Designing a nanobody against a DUF892 family protein

The target is a DUF892 family protein from a Cyclobacteriaceae bacterium. Its sequence is: MKPMINLNDLMEEQLREIFDGEKRLVKALNEILEKASHPKLRETIMEYKQSCDDNVLRLKQAFNLLFTQKRGERCIVMCAMLEEAGGLMERSMELTVMDAGIITALQHIMHYKMAGYGAISNYATTLGLYEVAGLVHKNLDEEKKVDKELAALAESAVNMQAI

The binder is a nanobody of 124 residues, which starts as: EVQLVESGGGLVQPGGSLRLSCAASGRIFSVDRAGWYRQAPGKGRELVAGIKRNRQNLGYADSVKGRFTISRDNAKNTLYLQMNSLRPEDTAVYYCAFLGFVILSARSPSSYYWGQGTLVTVSS

Predicted starting complex, target first:
Amino acid sequence: MKPMINLNDLMEEQLREIFDGEKRLVKALNEILEKASHPKLRETIMEYKQSCDDNVLRLKQAFNLLFTQKRGERCIVMCAMLEEAGGLMERSMELTVMDAGIITALQHIMHYKMAGYGAISNYATTLGLYEVAGLVHKNLDEEKKVDKELAALAESAVNMQAI
Amino acid sequence: EVQLVESGGGLVQPGGSLRLSCAASGRIFSVDRAGWYRQAPGKGRELVAGIKRNRQNLGYADSVKGRFTISRDNAKNTLYLQMNSLRPEDTAVYYCAFLGFVILSARSPSSYYWGQGTLVTVSS
Repeated sequence: MKPMINLNDLMEEQLREIFDGEKRLVKALNEILEKASHPKLRETIMEYKQSCDDNVLRLKQAFNLLFTQKRGERCIVMCAMLEEAGGLMERSMELTVMDAGIITALQHIMHYKMAGYGAISNYATTLGLYEVAGLVHKNLDEEKKVDKELAALAESAVNMQAI
Repeated sequence: EVQLVESGGGLVQPGGSLRLSCAASGRIFSVDRAGWYRQAPGKGRELVAGIKRNRQNLGYADSVKGRFTISRDNAKNTLYLQMNSLRPEDTAVYYCAFLGFVILSARSPSSYYWGQGTLVTVSS
């Protein structure tokens, strides 16, 4: 583990971690989409995958603006969340249970990313790196957008189960 | 006003070496980061290497690792790129860039400064 002695070091480490997390998530979303059944859920997962691809592109721009090729750091949290999601999907025996579990797993991931992007945006703003802050804030906004869509779907899926 | 002037580009045979220099003129109070970018014909600008004020390198593009070395002379406000074992795919316009402050203030936004570019051609 590299020592962190200032806010810039913390911002850079958090950027590297969330970049690794985004790339892992993009790969996992193909498998998650294959397991999803509800048409609106499948549509939302496809939208989310495109959003995550765009997030990766903005993070590459942020690294360029920071003059750094040191861009990856193993994101232990994302690895753990994806492993947990995989186990949940493996044990779900009903399509509606599978969909509910996917929604929960994705919302946990989205809130992790919202916290991460929010913190990084604040670090960059404090450091006067306003273009970096703007790119990261756009990623935050995209996560918030899809999270709202999933929350609405989760409510309707619960109602269907109560039939 | 801050200006960056690149030099050291030119035509070189594959396997050869070049050393690029980037001298800053004007008033710069603090250069936090500096780097070399390149743009090949018909391609986007890519970051080749970066370096911090304390001379810590910020890594190299995979395509140049082991062949290129970034360095800086803070007393002269000069950035260098030593390019060895050059290949035809290294052909590009090379730009230096600085990220830093012109006015010393605790809350001043960082500013980006770019050079005009120097052409490197690697061909038989």

Residues are numbered sequentially along each chain, without an antibody scheme. Every structure and binding outcome here comes from computation, and none has been measured.

The site combines target helix residues N8, D9 and E12, a stretch from N64 to R71 that runs from helix into loop, and a patch from T126 to Y130. In the starting model, target F67 lies against binder R33, Y37, L47, L58, A97, L99 and Y112. Binder R33 forms a salt bridge with target E12, and binder K52 pairs with both D9 and E12. Each step edits the parent sequence, meaning the best design so far.

What should we expect of G50V+F98M? Binding is likely much impaired, and the model finds no reliable placement for the nanobody. In the parent sequence, G50 in CDR2 and F98 in CDR3 only graze target F67. Valine may crowd a spot where glycine has no side chain, though the lost aromatic ring could matter too.

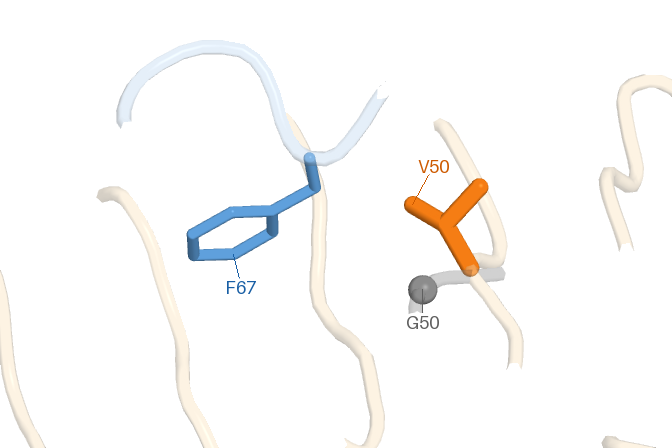
G50V beside target F67, with the old side chain in gray, the new one in orange and the target in blue. In every panel, a dashed line is a polar contact in that particular model; the text follows the consensus of the predictions, so the two can differ.

Is F98N+S110P enhancing, neutral or detrimental? Strongly detrimental to predicted affinity, with no trustworthy pose. Binder S110 in CDR3 makes a backbone hydrogen bond with target G128. Proline restricts the backbone and has no amide hydrogen, so it could disrupt that pairing, while a polar asparagine at 98 may weaken the binder's own packing.

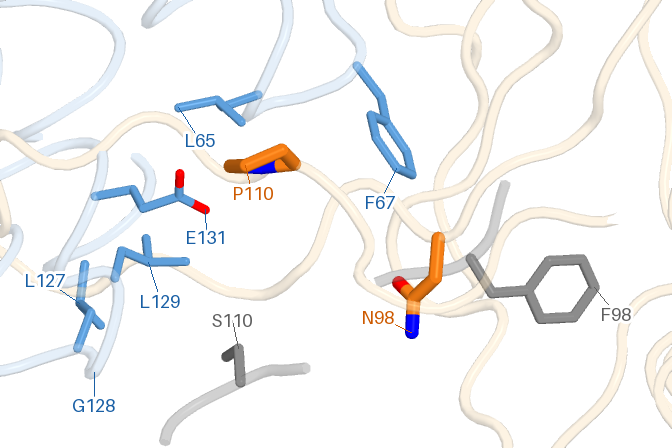
S110P and F98N laid onto the parent pose, near target F67, G128 and L129.

If we swap in P109H+S110A, does the binder hold on any differently? Yes, it is predicted to hold better, and this becomes the parent sequence. Binder P109 rests against target Y130, whereas H109 reaches G128 as well. A110 keeps the backbone bond to G128, so the serine hydroxyl appears dispensable. The wider histidine contact may explain the gain, but the edits come together and share the credit.

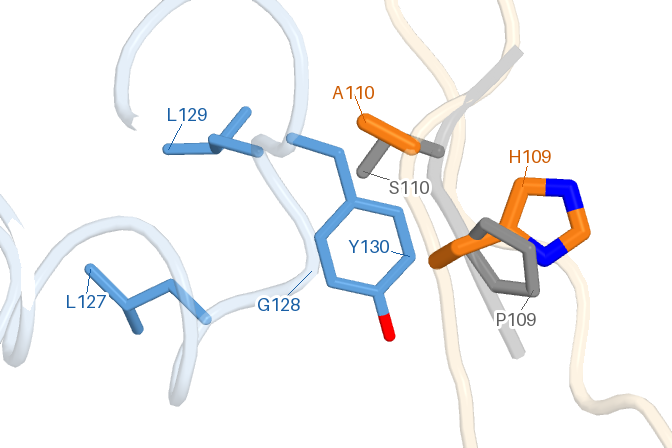
P109H and S110A beside target L127, G128, L129 and Y130.

How should L58A+G59S compare with the parent sequence? It likely binds far more weakly, and no dependable complex emerges. Binder L58 in CDR2 presses against target F67 and T68, while its backbone hydrogen bonds to T68, Q69 and K70. Alanine removes nonpolar bulk that may hold this pairing in place. Binder G59 skims target Q69 and K70, where a serine might get in the way.

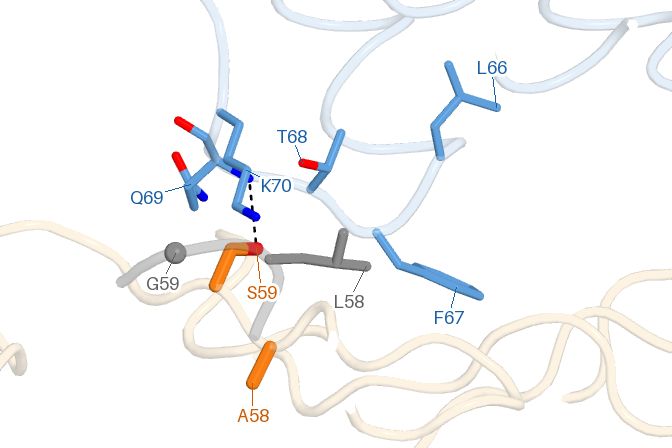
L58A and G59S along target residues L66 to K70.

How would you classify G50S+Q56Y+Y112Q? As severely detrimental in the prediction, which cannot place the binder with confidence. Binder Y112 in CDR3 lies against target L65 and F67 and hydrogen bonds to the L65 backbone. Glutamine can form hydrogen bonds but offers no ring. The other edits add bulk where the binder lightly meets target F67, K2 and K70, so the cause is unresolved.

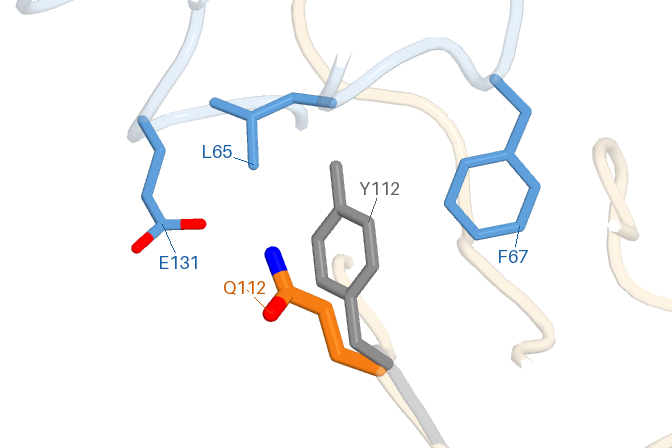
Y112Q laid onto the parent pose, with target L65, F67 and E131.

Does R33K+Y112R change the grip? Yes, the modelled grip is far weaker, and the pose is uncertain. Binder R33 in CDR1 pairs with target E12, hydrogen bonds to N8 and the L66 backbone, and leans on L66 and F67. Lysine keeps the charge but probably cannot reproduce that network. Y112R, meanwhile, puts a charge where a ring meets nonpolar target residues.

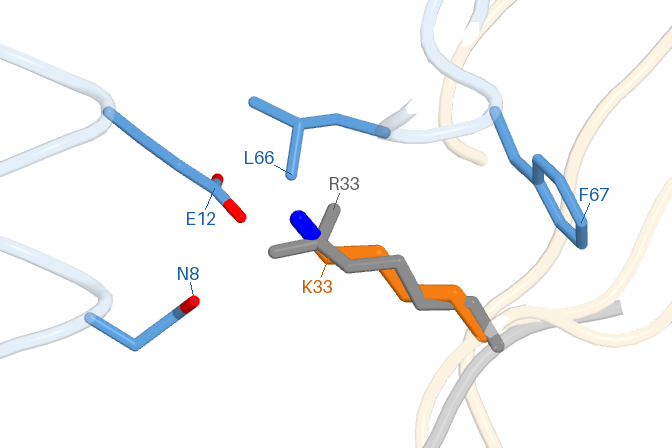
R33K laid onto the parent pose, with target N8, E12, L66 and F67.

What is the expected outcome of K52R+R107M? Binding is likely much worse. Binder R52 still forms salt bridges with target D9 and E12, but M107 in CDR3 loses the hydrogen bond from R107 to target Y130 and makes no lasting contact. That loss may contribute, or arginine may fit less well at 52. The contacts do not fully explain so large a drop.

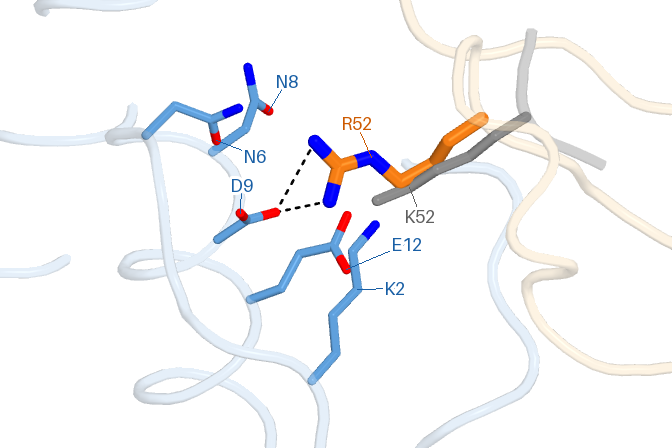
K52R near target N8, D9 and E12.

Does F101I+S108L help, hurt or do neither? It helps predicted affinity, and both CDR3 edits enter the parent sequence. Binder S108 only brushes target G128 and Y130, whereas L108 settles against L127 and makes a backbone hydrogen bond to Y130. At 101, faint contact with target L127 and L129 shrinks to L127 alone. The new packing between leucines is a plausible source of the gain, though it is not tested separately.

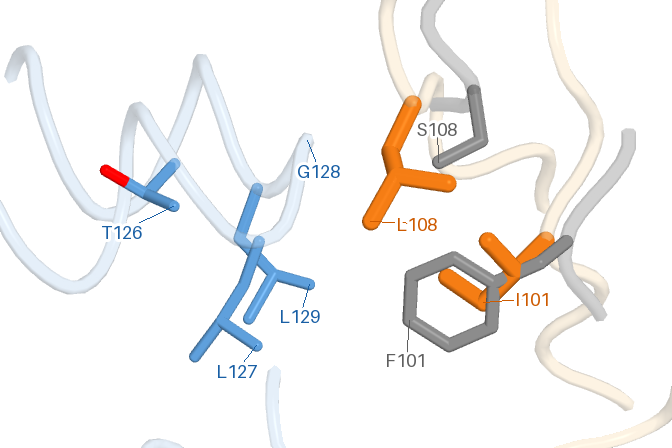
S108L and F101I beside target T126, L127, G128 and L129.

With L99F+L108Y in place, is the hold any different? Yes, the binder is predicted to lose much of its hold, with no convincing pose. In the parent sequence, L99 sits against target F67 and L108 against target L127. Aromatic rings also offer nonpolar surface, but they are larger and flatter, and may not fit where these leucines do.

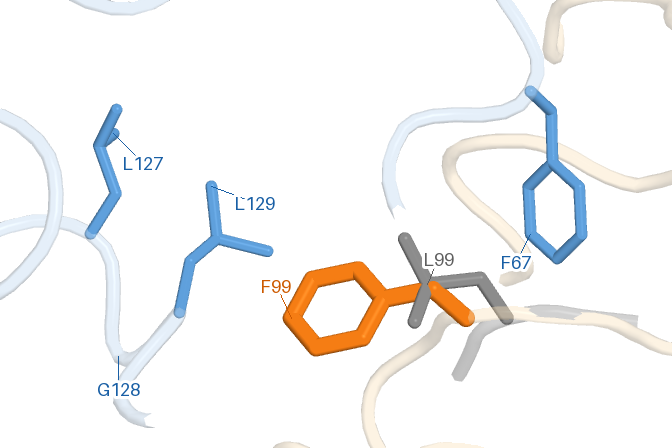
L99F near target F67, L127, G128 and L129.

Where should G50A+L58W stand against the parent sequence? Likely far below it in binding, and the complex is left unsettled. Both edits add bulk near target F67, which binder G50 grazes and L58 contacts closely. Crowding around that ring is a reasonable inference, whether from the added methyl group, the tryptophan or both.

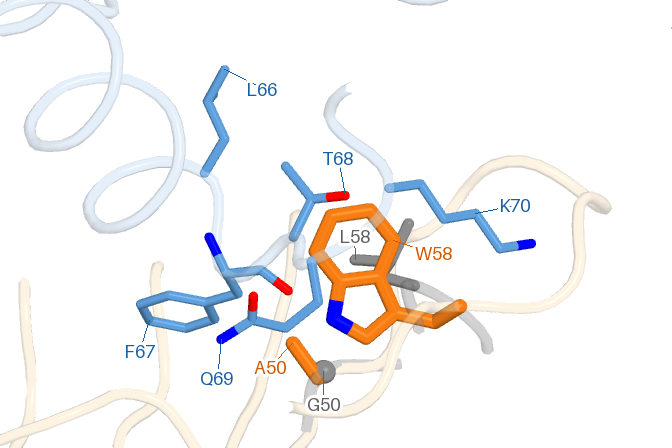
L58W and G50A laid onto the parent pose, along target L66 to K70.

What kind of effect does F98I+R107F+Y112W have? A strongly detrimental one on computed affinity, and the binder adopts a different pose. Binder W112 gives up the tyrosine's contacts with target L65 and F67, instead touching L66 and L129 and hydrogen bonding to N8 and, backbone to backbone, L127. I98 and F107 lose their predecessors' light contacts with target F67 and Y130. New contacts in a shifted pose need not make up for the old ones.

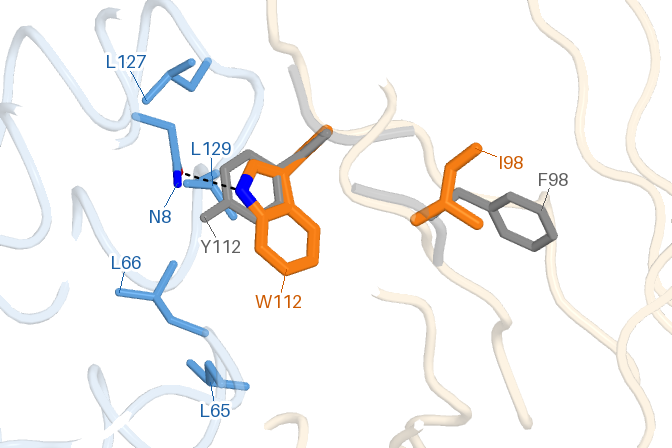
Y112W and F98I near target N8, L66, L127 and L129, with the old binder laid onto the new pose.

If we try A34S+G59N+I101W, does the grip change? Yes, it weakens sharply in the model, which offers no reliable arrangement. Binder A34 makes only glancing contact with target F67, as G59 does with Q69 and K70, and I101 with L127. Every replacement is larger, so lightly touching positions may still have little room to spare.

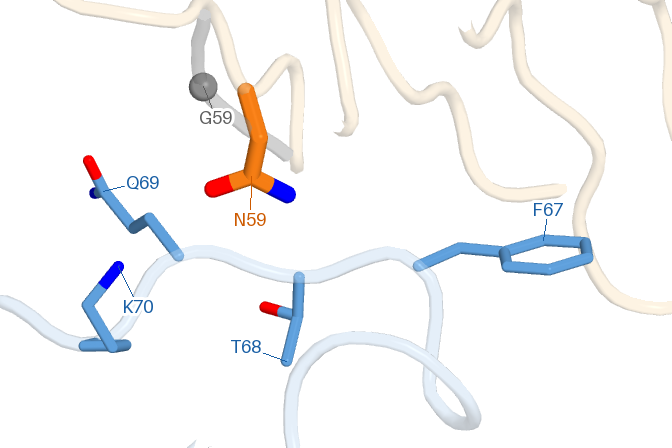
G59N beside target F67, T68, Q69 and K70.

What do you expect from L58I+L99W? Binding is likely greatly impaired, with the binder's position in doubt. Both original leucines lie against target F67. Isoleucine branches closer to the backbone and tryptophan is much larger, which suggests that shape matters here as well as nonpolar character.

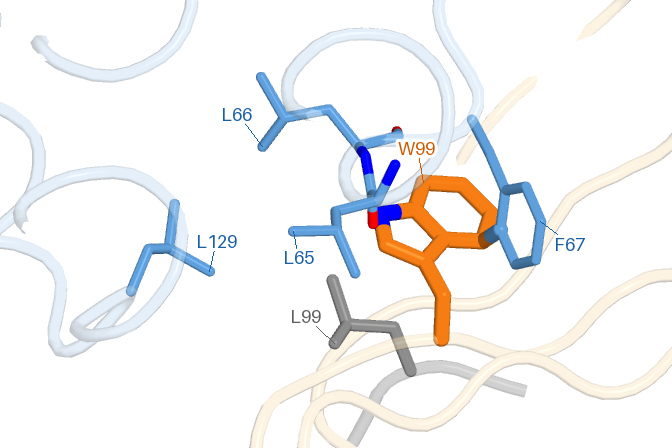
L99W near target L65, L66, F67 and L129.

Is L58I+I101L+L108F a gain, a loss or a draw? A large predicted loss, again without a credible pose. The edits alter binder residues that meet target F67, T68 and L127. L58I appears in both this step and the previous one, making it a suspect, but its companions could be responsible each time.

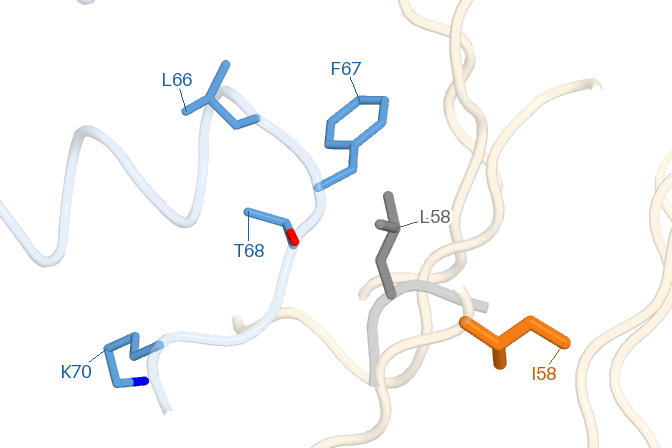
L58I beside target L66, F67, T68 and K70.

Does A34M+Q56E+A106G hold the target any differently? Yes, it is expected to hold better, and it becomes the parent sequence. Binder Q56 in CDR2 hydrogen bonds to target K2, whereas E56 forms a salt bridge with target K70. Binder residue 34 still only grazes F67, and 106 has no persistent contact before or after. The charge pairing is the most visible explanation, although the other edits could help by shaping the binder.

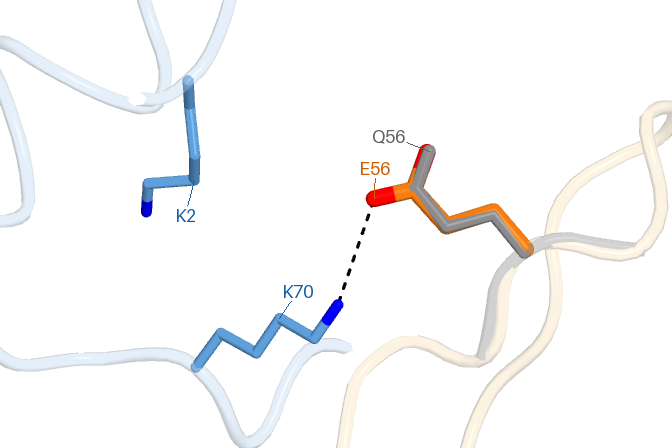
Q56E with target K2 and K70.

How should I28T+S30N fare? Binding is likely comparable, so the parent sequence stays as it is. Neither of these CDR1 positions makes lasting contact with the target before or after editing, which is probably why the change matters so little.

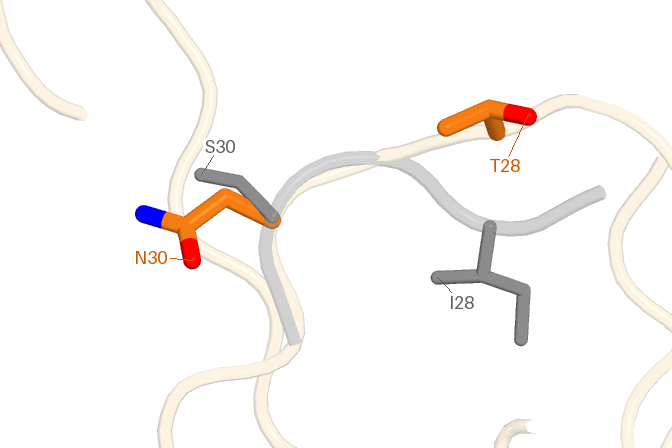
I28T and S30N, with the old binder laid onto the new pose and no target residue near enough to draw.

How would you class L58K+Y112H? As strongly detrimental to predicted binding. Binder H112 keeps the tyrosine's contacts with target L65 and F67, but K58 loses the leucine's packing and backbone bonds. Binder L47 also lets go of target Q69, and binder K52 of target D9. Target R71 gains a salt bridge with binder D62 but sits near the like charge of binder K65. The pattern points toward position 58, without isolating it.

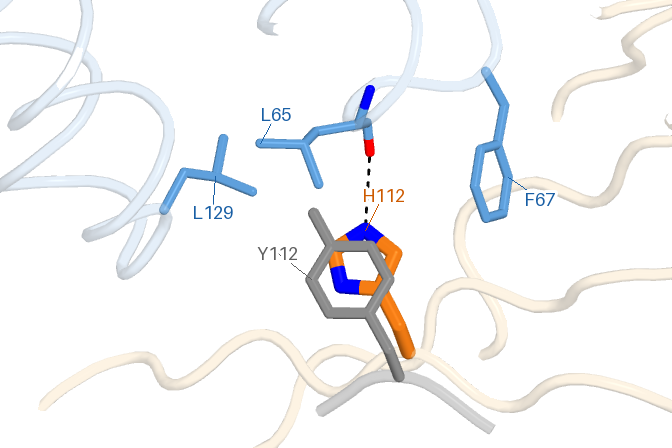
Y112H beside target L65, F67 and L129.

The best design overall carries A34M+Q56E+F101I+A106G+S108L+P109H+S110A. It is predicted to bind far better than the start, with a confidently modelled interface. Its sequence is: EVQLVESGGGLVQPGGSLRLSCAASGRIFSVDRMGWYRQAPGKGRELVAGIKRNRENLGYADSVKGRFTISRDNAKNTLYLQMNSLRPEDTAVYYCAFLGIVILSGRLHASYYWGQGTLVTVSS

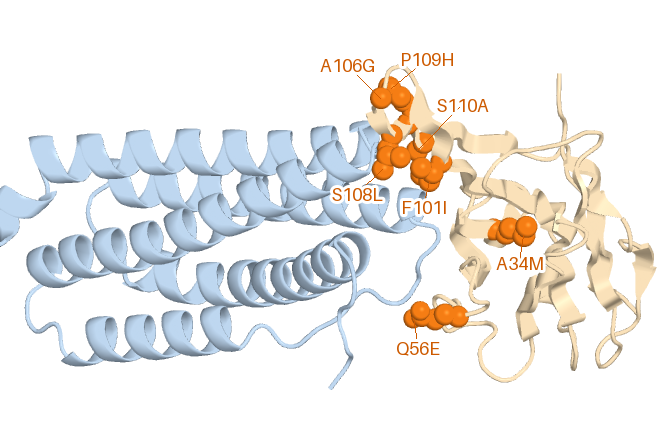
The whole final complex, with the target in pale blue, the binder in pale orange and side chains that differ from the start as orange spheres.

So what does this target want from a binder? The predictions favor a close fit around target F67, supplied by binder R33, Y37, L47, L58, A97, L99 and Y112. They favor leucine at 58, where the backbone pairs with the target loop, leucine at 99, and tyrosines at 37 and 112 that combine packing with hydrogen bonds to the target backbone. Around this core they favor complementary charges, with binder R33 and K52 facing the acidic helix and E56 facing target K70. Along target L127 to Y130, the preferred CDR3 offers leucine at 108, histidine at 109 and a small residue at 110 that preserves the backbone bond.

The predictions disfavor variants that replace binder G50, G59, L58, F98, R107 or Y112, put aromatic rings at 99 or 108, place proline at 110, or exchange lysine and arginine at 33 or 52. Since every edit comes with others, these are cautions about combinations. The modelled gains come from keeping the core around F67 intact while adding packing and charge pairing at its edges.